# Fitting a helical minibinder to FtsE

This site on FtsE, a cell division ATP-binding protein from candidate-phyla bacteria, mixes hydrophobic side chains with charged groups and exposed backbone. An 81-residue minibinder has to cover the oily parts while compensating any polar groups it separates from water. All structures and binding changes here are computed, not measured.

Target: MIKFKNVTKIYCSVNSEQITALENVSFDIQPKEFVSIVGKSGAGKTTLIKLLMGEEKLTSGEIFFDGINVSKIKPKELQELRRRIGVVFQDYKLLPTKTVYENVSYVMQVIGTSDIDIKRDIPQVLEMVGLDQRAFNFPCELSGGEQQRLAIARALIHRPEVIIADEPTGNLDVYNTFEIVNLLKKIHNFGTTIILATHDKTIVDSLKKRVIALNEGKLIRDDHNGNFIF

Starting binder: MSESWRKVQNALFNWQTPGIDPDLEELIAELRKAIAESDVLEDPEARRLIRKWLNSDDDMEIIELSILIMIQYNKLRRAAQ

Computed backbone of the complex, before any changes:
Amino acid sequence: MIKFKNVTKIYCSVNSEQITALENVSFDIQPKEFVSIVGKSGAGKTTLIKLLMGEEKLTSGEIFFDGINVSKIKPKELQELRRRIGVVFQDYKLLPTKTVYENVSYVMQVIGTSDIDIKRDIPQVLEMVGLDQRAFNFPCELSGGEQQRLAIARALIHRPEVIIADEPTGNLDVYNTFEIVNLLKKIHNFGTTIILATHDKTIVDSLKKRVIALNEGKLIRDDHNGNFIF
Amino acid sequence: MSESWRKVQNALFNWQTPGIDPDLEELIAELRKAIAESDVLEDPEARRLIRKWLNSDDDMEIIELSILIMIQYNKLRRAAQ
């Protein structure tokens, strides 16, 4: 599904300072995997996601999504790729004057989905994330955990093949952190590929899923958790 | 649809994802171009939304109105089929 081949990303400032965000990173992710990308803040997790989404250009190497070279992709093809990926960030943006239902449905309305399909699909997604009783609430009436579930519902509604969650629990207490992690596991069990980027080792250890560790832009570990591939 | 409307659609779809860059100034420029290239101003509801959009100085209101304009455009396209 996703393949990084010798990926390097270097940022240059006006003062000729260079920051190597990723250095010679190689790995692949198969369809329907649950993979945790772990590392401290600044280890390269967000840069990796931005490169995959085509938001940043890599300095060297190649990135593939289903055999499509993202580093050479044309703008129209890039937008089609982005519709196959759902991204959830810690600092999600919500429409404060729109209800929970409207914050999810606008995604489908913007891309021209029929009203019949929207009315069918929104209640199902809201139920999946535990917001079905909140459909007519506004974001200011939601807890931080509920707002994060709303962002996940919005990322899900266009039926992505991959959900990438970048520090999705960084603003949450322990109880809400557990609830979001369980939601990601539920989504994975329905056949969605999950990439969880986090610095919280407790979360990662509790998951017992594949772990890719980054340190200062370098891949230092790729543990398949002792599965049958040996 | 025109390339400008496609760019607006993509920017609004991507707005939900803060790590992907919907530059607000670029969104405004593309939406202005899309409106000028189409007959969307013939629709009274679209005119009402676009008038409010042109007179707004609040970033969140500009985003919300851009979404409503895109939704109205999609309705007009479906009705013309």

The binder makes contact through its first and fourth helices and a loop. Each variant is compared with the baseline, the best design so far, and its replacements are dropped unless stated otherwise.

## Arginine in place of Asn10, valine in place of Ile67

If Arg10 and Val67 are introduced, the predicted verdict for binding is impairment. Arg10 loses the hydrogen bond to target Arg83 and brings a like charge nearby. The shorter Val67 still touches target Tyr106 but not Leu95. Either change could be responsible.

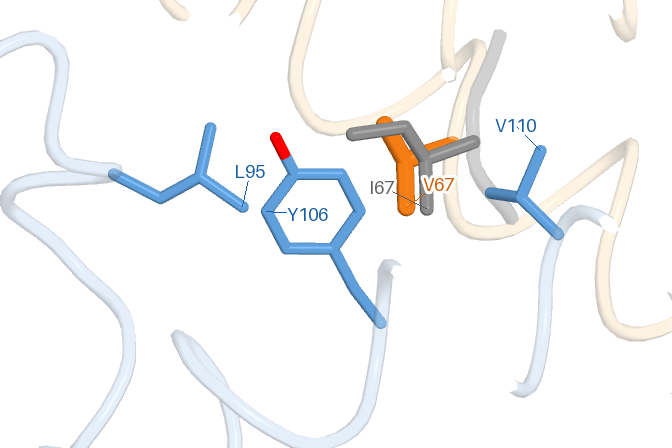
Valine (orange, new) in place of Ile67 (gray, old), with target Leu95, Tyr106 and Val110 (blue). The close-ups each come from a single predicted structure, whose polar contacts are dashed; a bond that most other predictions lack is treated as absent in the text.

## Isoleucine in place of Thr17, histidine in place of Pro18, aspartate in place of Glu64

This variant's affinity is estimated to be higher than the baseline's. Positions 17 and 18 both leave target Phe89. Ile17 settles against target Val107, Arg154 and His158, while His18 meets target Met53, Arg82 and Val87.

His18 also hydrogen-bonds to the target backbone at Arg82 and Ile85, which proline's side chain cannot do. These gains plausibly outweigh the shorter Asp64 losing its bond to target Thr97. All three replacements carry forward.

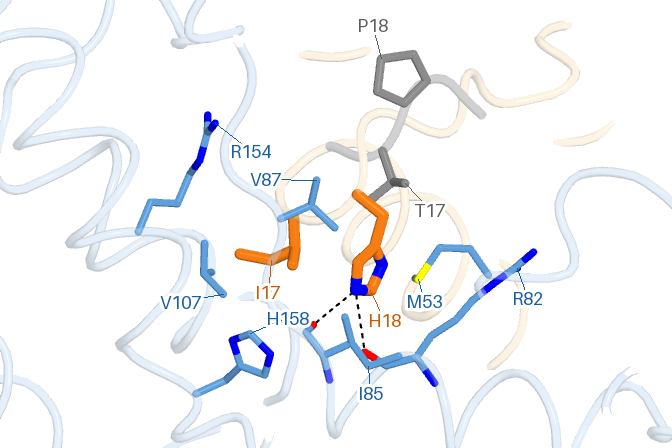
Histidine in place of Pro18 and isoleucine in place of Thr17, with the old binder overlaid on the new pose, beside target Arg82, Ile85 and Val107.

## Histidine in place of Ile71, tyrosine in place of Asn74

Modelled binding strength seems far lower than for the baseline. His71 hydrogen-bonds to target Asp115 but abandons Tyr106 and Val110. Tyr74 adds contact with target Ile111 but loses the bond to Gln109's backbone. The new contacts apparently cannot repay those losses.

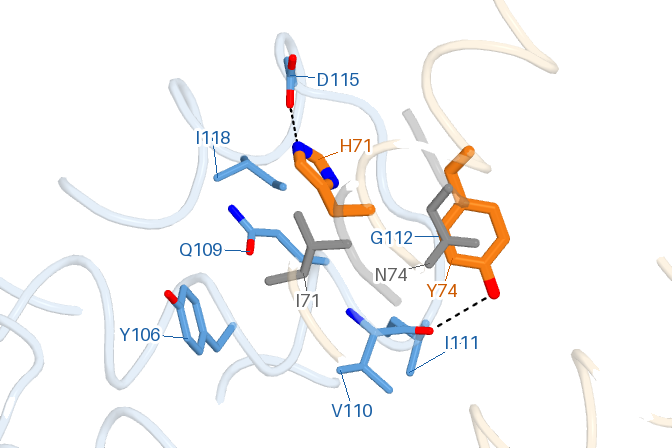
Tyrosine in place of Asn74 and histidine in place of Ile71, with target Tyr106, Gln109 and Asp115.

## Phenylalanine in place of Asn10, leucine in place of Trp15, methionine in place of Ile67

With these replacements, the prediction is a large impairment. Phe10 cannot hydrogen-bond to target Arg83, and the smaller Leu15 loses tryptophan's contact with target Leu95. Met67 reaches that leucine, evidently without compensating.

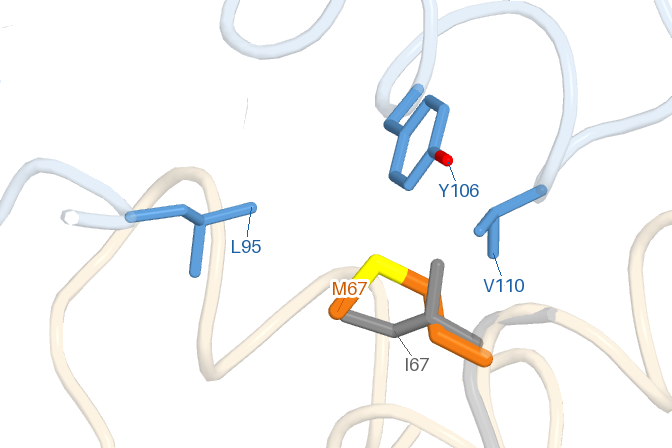
Methionine in place of Ile67, with target Leu95, Tyr106 and Val110.

## Leucine in place of Gln9, isoleucine in place of Asn14

Estimated affinity falls far below the baseline's. Leu9 still lies against target Val110 and Ile111, and Ile14 touches target Arg82. However, the amides' hydrogen bonds to the target's Val110 backbone and Gln79 disappear, suggesting that hydrophobic contact alone is insufficient here.

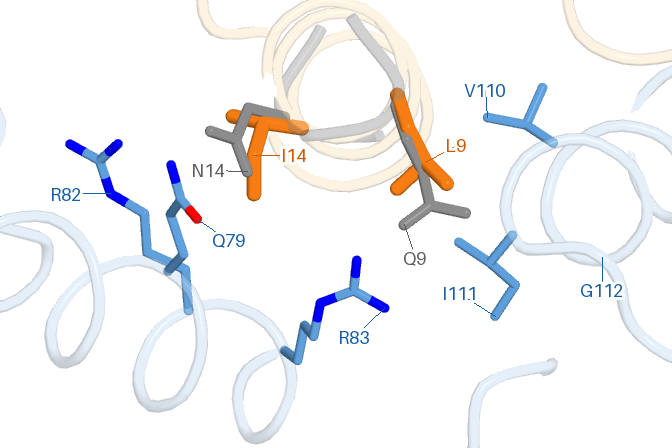
Leucine in place of Gln9 and isoleucine in place of Asn14, with target Gln79, Arg82 and Val110.

## Phenylalanine in place of Ile71, tyrosine in place of Arg78

Predicted binding seems much weaker than the baseline's. Phe71 keeps target Gln109 but loses Tyr106 and Val110, perhaps because a flat ring fits poorly. Tyr78 trades a hydrogen bond to the target's Thr113 backbone for contact with neighbouring Ser114.

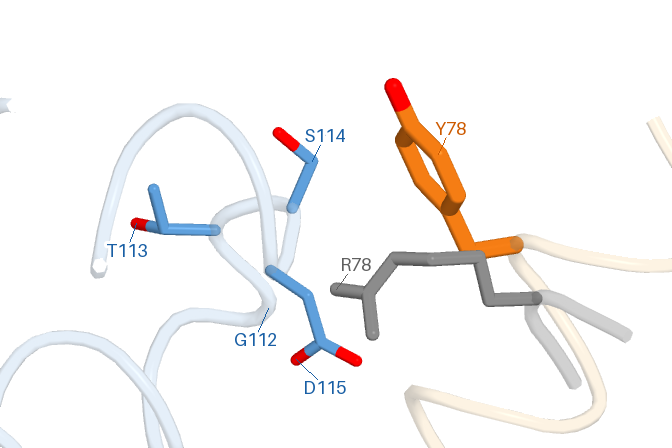
Tyrosine in place of Arg78, with target Thr113, Ser114 and Asp115.

## Tyrosine in place of Phe13, methionine in place of Ile20

If Tyr13 and Met20 go in, binding is expected to suffer. Tyr13 hydrogen-bonds to target His158 instead of packing against it, and Met20 adds contact with target Met53. The contacts show no clear cause, though stripping water from the hydroxyl may be costly.

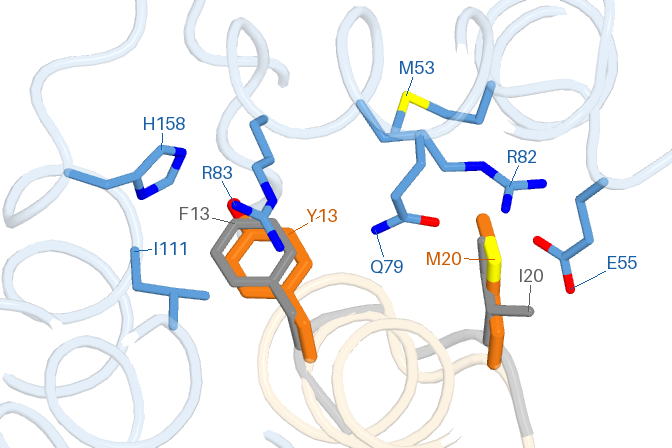
Tyrosine in place of Phe13 and methionine in place of Ile20, with target Met53, Arg83 and His158.

## Leucine in place of Ile71, glutamate in place of Arg78

This variant's affinity is estimated to be far lower than the baseline's. Leu71 retains isoleucine's partners, whereas Glu78, despite bonding to the backbone of target Asp115, places a negative charge beside that acid. Repulsion is the likelier culprit, although neither replacement is tested alone.

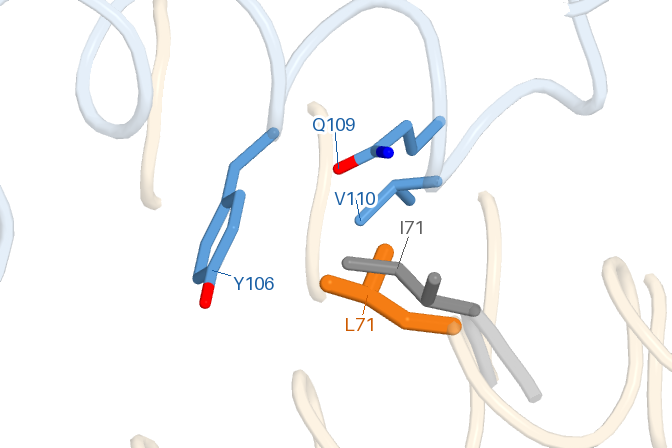
Leucine in place of Ile71, with target Tyr106, Gln109 and Val110.

## Phenylalanine in place of Leu12, serine in place of Phe13, asparagine in place of Ile71

Computed binding strength seems far below the baseline's. No reliable pose emerges, so the new contacts are unknown. In the baseline, Leu12 only grazes target Val110, but Phe13 and Ile71 pack extensively. Making both polar probably removes an anchor from each helix.

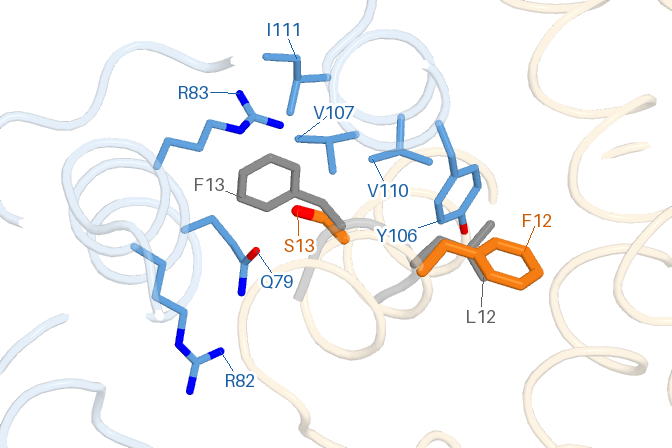
Serine in place of Phe13 and phenylalanine in place of Leu12, with target Arg83, Val107 and Val110.

## Aspartate in place of Asn10, threonine in place of Ile17

If Asp10 and Thr17 are introduced, the predicted verdict is improvement. Asp10 turns the hydrogen bond with target Arg83 into a salt bridge, adding complementary charge at nearly the same size. The restored Thr17 gives up target Arg154 but keeps Val107 and His158, and its backbone hydrogen-bonds to that of target Val87. Either may help, and both join the baseline.

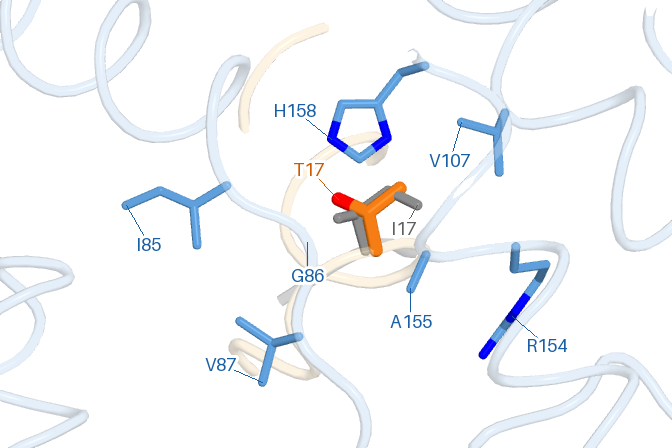
Threonine in place of Ile17, with target Val87, Val107 and His158.

## Glutamate in place of both Leu54 and Asp64

Estimated affinity rises above the baseline's. Asp64 by now hydrogen-bonds to target Thr97, and the longer Glu64 keeps that bond while reaching target Leu95. Position 54, on the third helix, has no stable target contact before or after, so any contribution is probably indirect. Both replacements are kept.

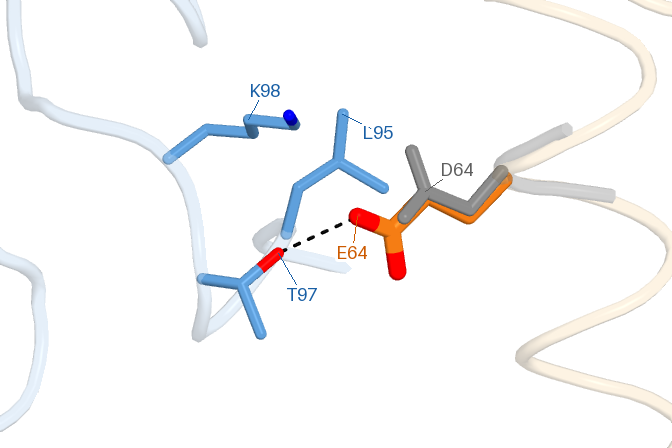
Glutamate in place of Asp64, with target Leu95, Thr97 and Lys98.

## Methionine in place of Phe13, aspartate in place of Asn74

Modelled binding seems much weaker than the baseline's. Met13 loses contact with target Arg83. Asp74 lacks asparagine's hydrogen-bond donor, which likely explains the lost bonds to the target backbone at Gln109 and Val110. The salt bridge that binder Arg78 now makes with target Asp115 in the baseline also disappears.

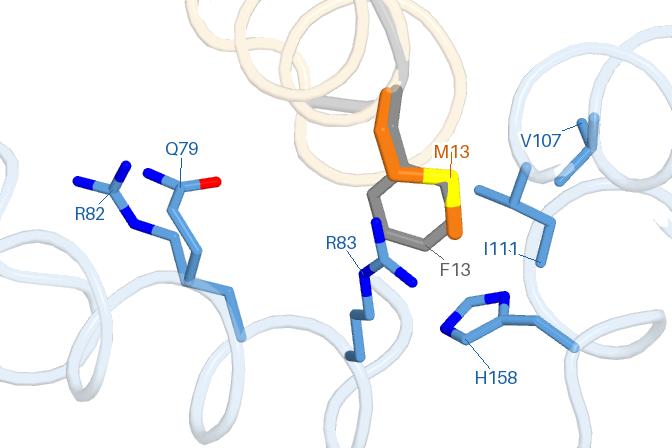
Methionine in place of Phe13, with target Arg83, Val107 and Ile111.

## Tryptophan in place of Phe13, glutamine in place of Asn14

With Trp13 and Gln14, the computed verdict is impairment. Both keep their old partners and add target Arg82, but binder Thr17 loses its hold on target Val87 and His158. The extra bulk may displace the end of the helix.

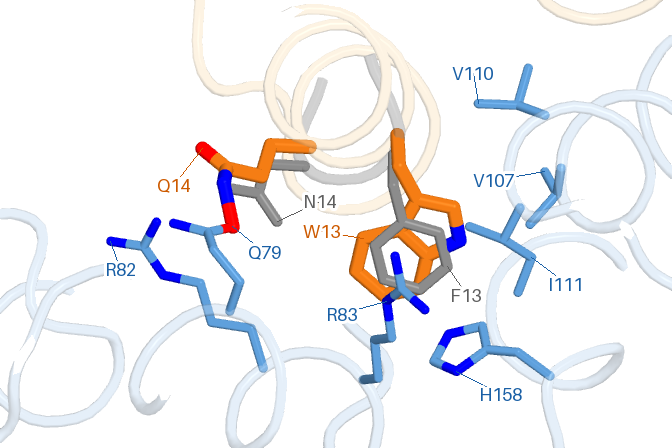
Tryptophan in place of Phe13 and glutamine in place of Asn14, with target Gln79, Arg82 and His158.

## Aspartate in place of Glu3, alanine in place of Arg6

Affinity is estimated to be close to the baseline's. Neither position consistently touches the target in either form, which fits the result. The baseline stands.

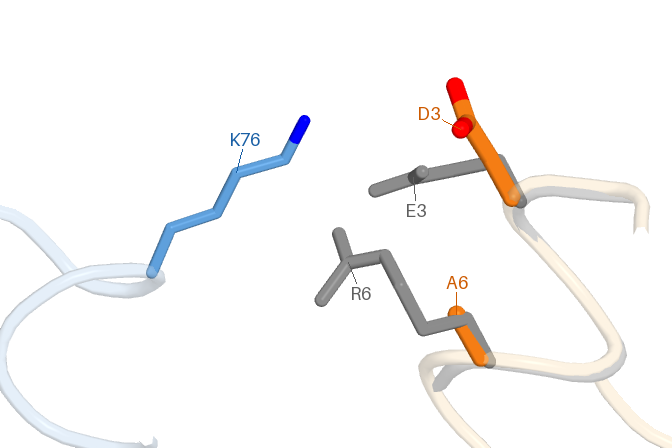
Alanine in place of Arg6 and aspartate in place of Glu3, with target Lys76.

## Histidine in place of Phe13, leucine in place of Met70

Predicted binding strength seems lower than for the baseline. His13 retains target Ile111 but loses Arg83, Val107 and His158. Leu70 touches target Val110 as methionine does, so suspicion falls on the smaller, more polar ring.

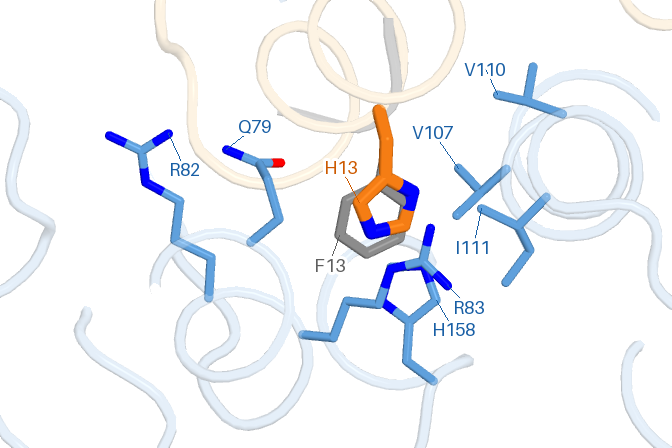
Histidine in place of Phe13, with target Arg83, Ile111 and His158.

## Aspartate in place of Glu3, asparagine in place of Gly19

If Asp3 and Asn19 are introduced, essentially no change in binding is predicted. Position 3 stays off the interface. Asn19 rests on target Phe89 and Lys93, which glycine only brushes, and bonds to the target's Asp91 backbone. Binder Thr17 loses its bond to target Val87, possibly cancelling the gain. Neither replacement is kept.

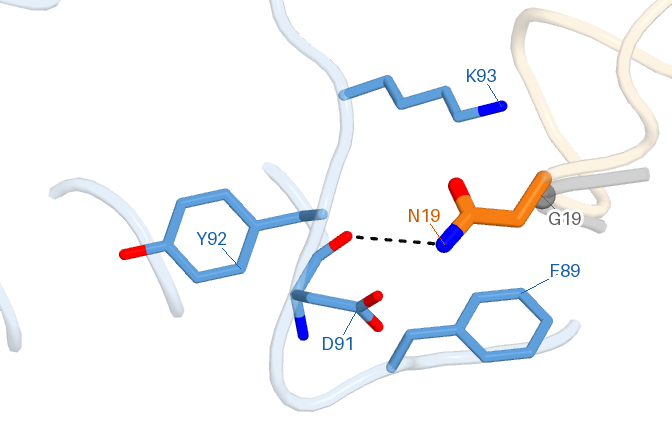
Asparagine in place of Gly19, with target Phe89, Asp91 and Lys93.

## Glutamine in place of Glu64, alanine in place of Ile67

This variant's estimated affinity is far below the baseline's. Gln64 leaves target Leu95 and Thr97 for a backbone-mediated bond to Tyr106, and the small Ala67 also loses target Leu95. Binder Trp15 and Asp21 both lose target Lys93, suggesting a wider shift.

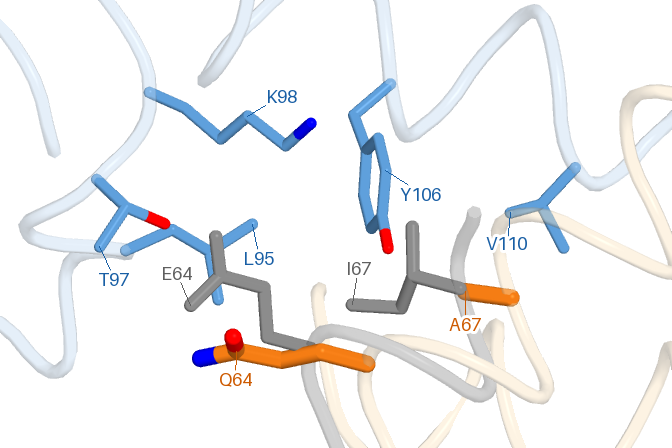
Glutamine in place of Glu64 and alanine in place of Ile67, with target Leu95, Thr97 and Tyr106.

## The resulting design and the site's preferences

Best design overall: MSESWRKVQDALFNWQTHGIDPDLEELIAELRKAIAESDVLEDPEARRLIRKWENSDDDMEIIELSILIMIQYNKLRRAAQ

It is predicted to bind far better than the start, with a confidently modelled interface. Positions 17 and 64 have reverted, leaving aspartate in place of Asn10, histidine in place of Pro18 and glutamate in place of Leu54.

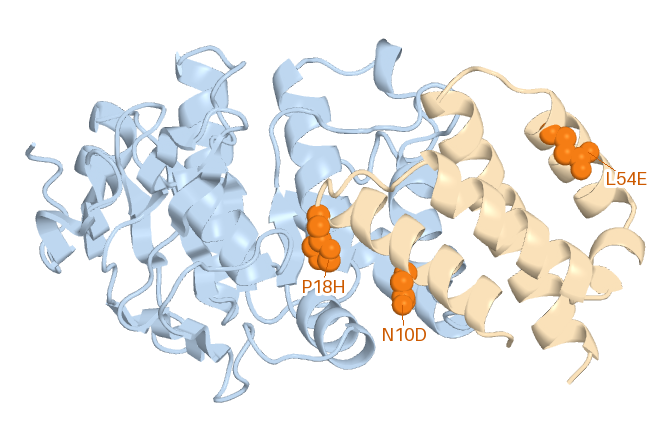
The final complex, with the target pale blue, the binder pale orange and side chains differing from the start as orange spheres.

On the binder's first helix, the predictions favor Phe13 against target Arg83, Val107, Ile111 and His158, surrounded by well-matched polar groups: amides at 9 and 14, aspartate at 10 facing target Arg83, and histidine at 18 bonding to target backbone. Trp15 and Thr17 extend that footprint.

On the fourth helix, they favor Glu64 reaching target Thr97, branched hydrophobic Ile67 and Ile71 against target Tyr106, a hydrogen-bond donor in Asn74, and positive Arg78 near target Asp115.

Because replacements come in groups, individual roles remain inferences. Still, the predictions argue against resizing Phe13 or making it polar, shortening Ile67, putting rings or polar groups at 71, removing amides that bond to target backbone, and placing like charges beside target Arg83 or Asp115.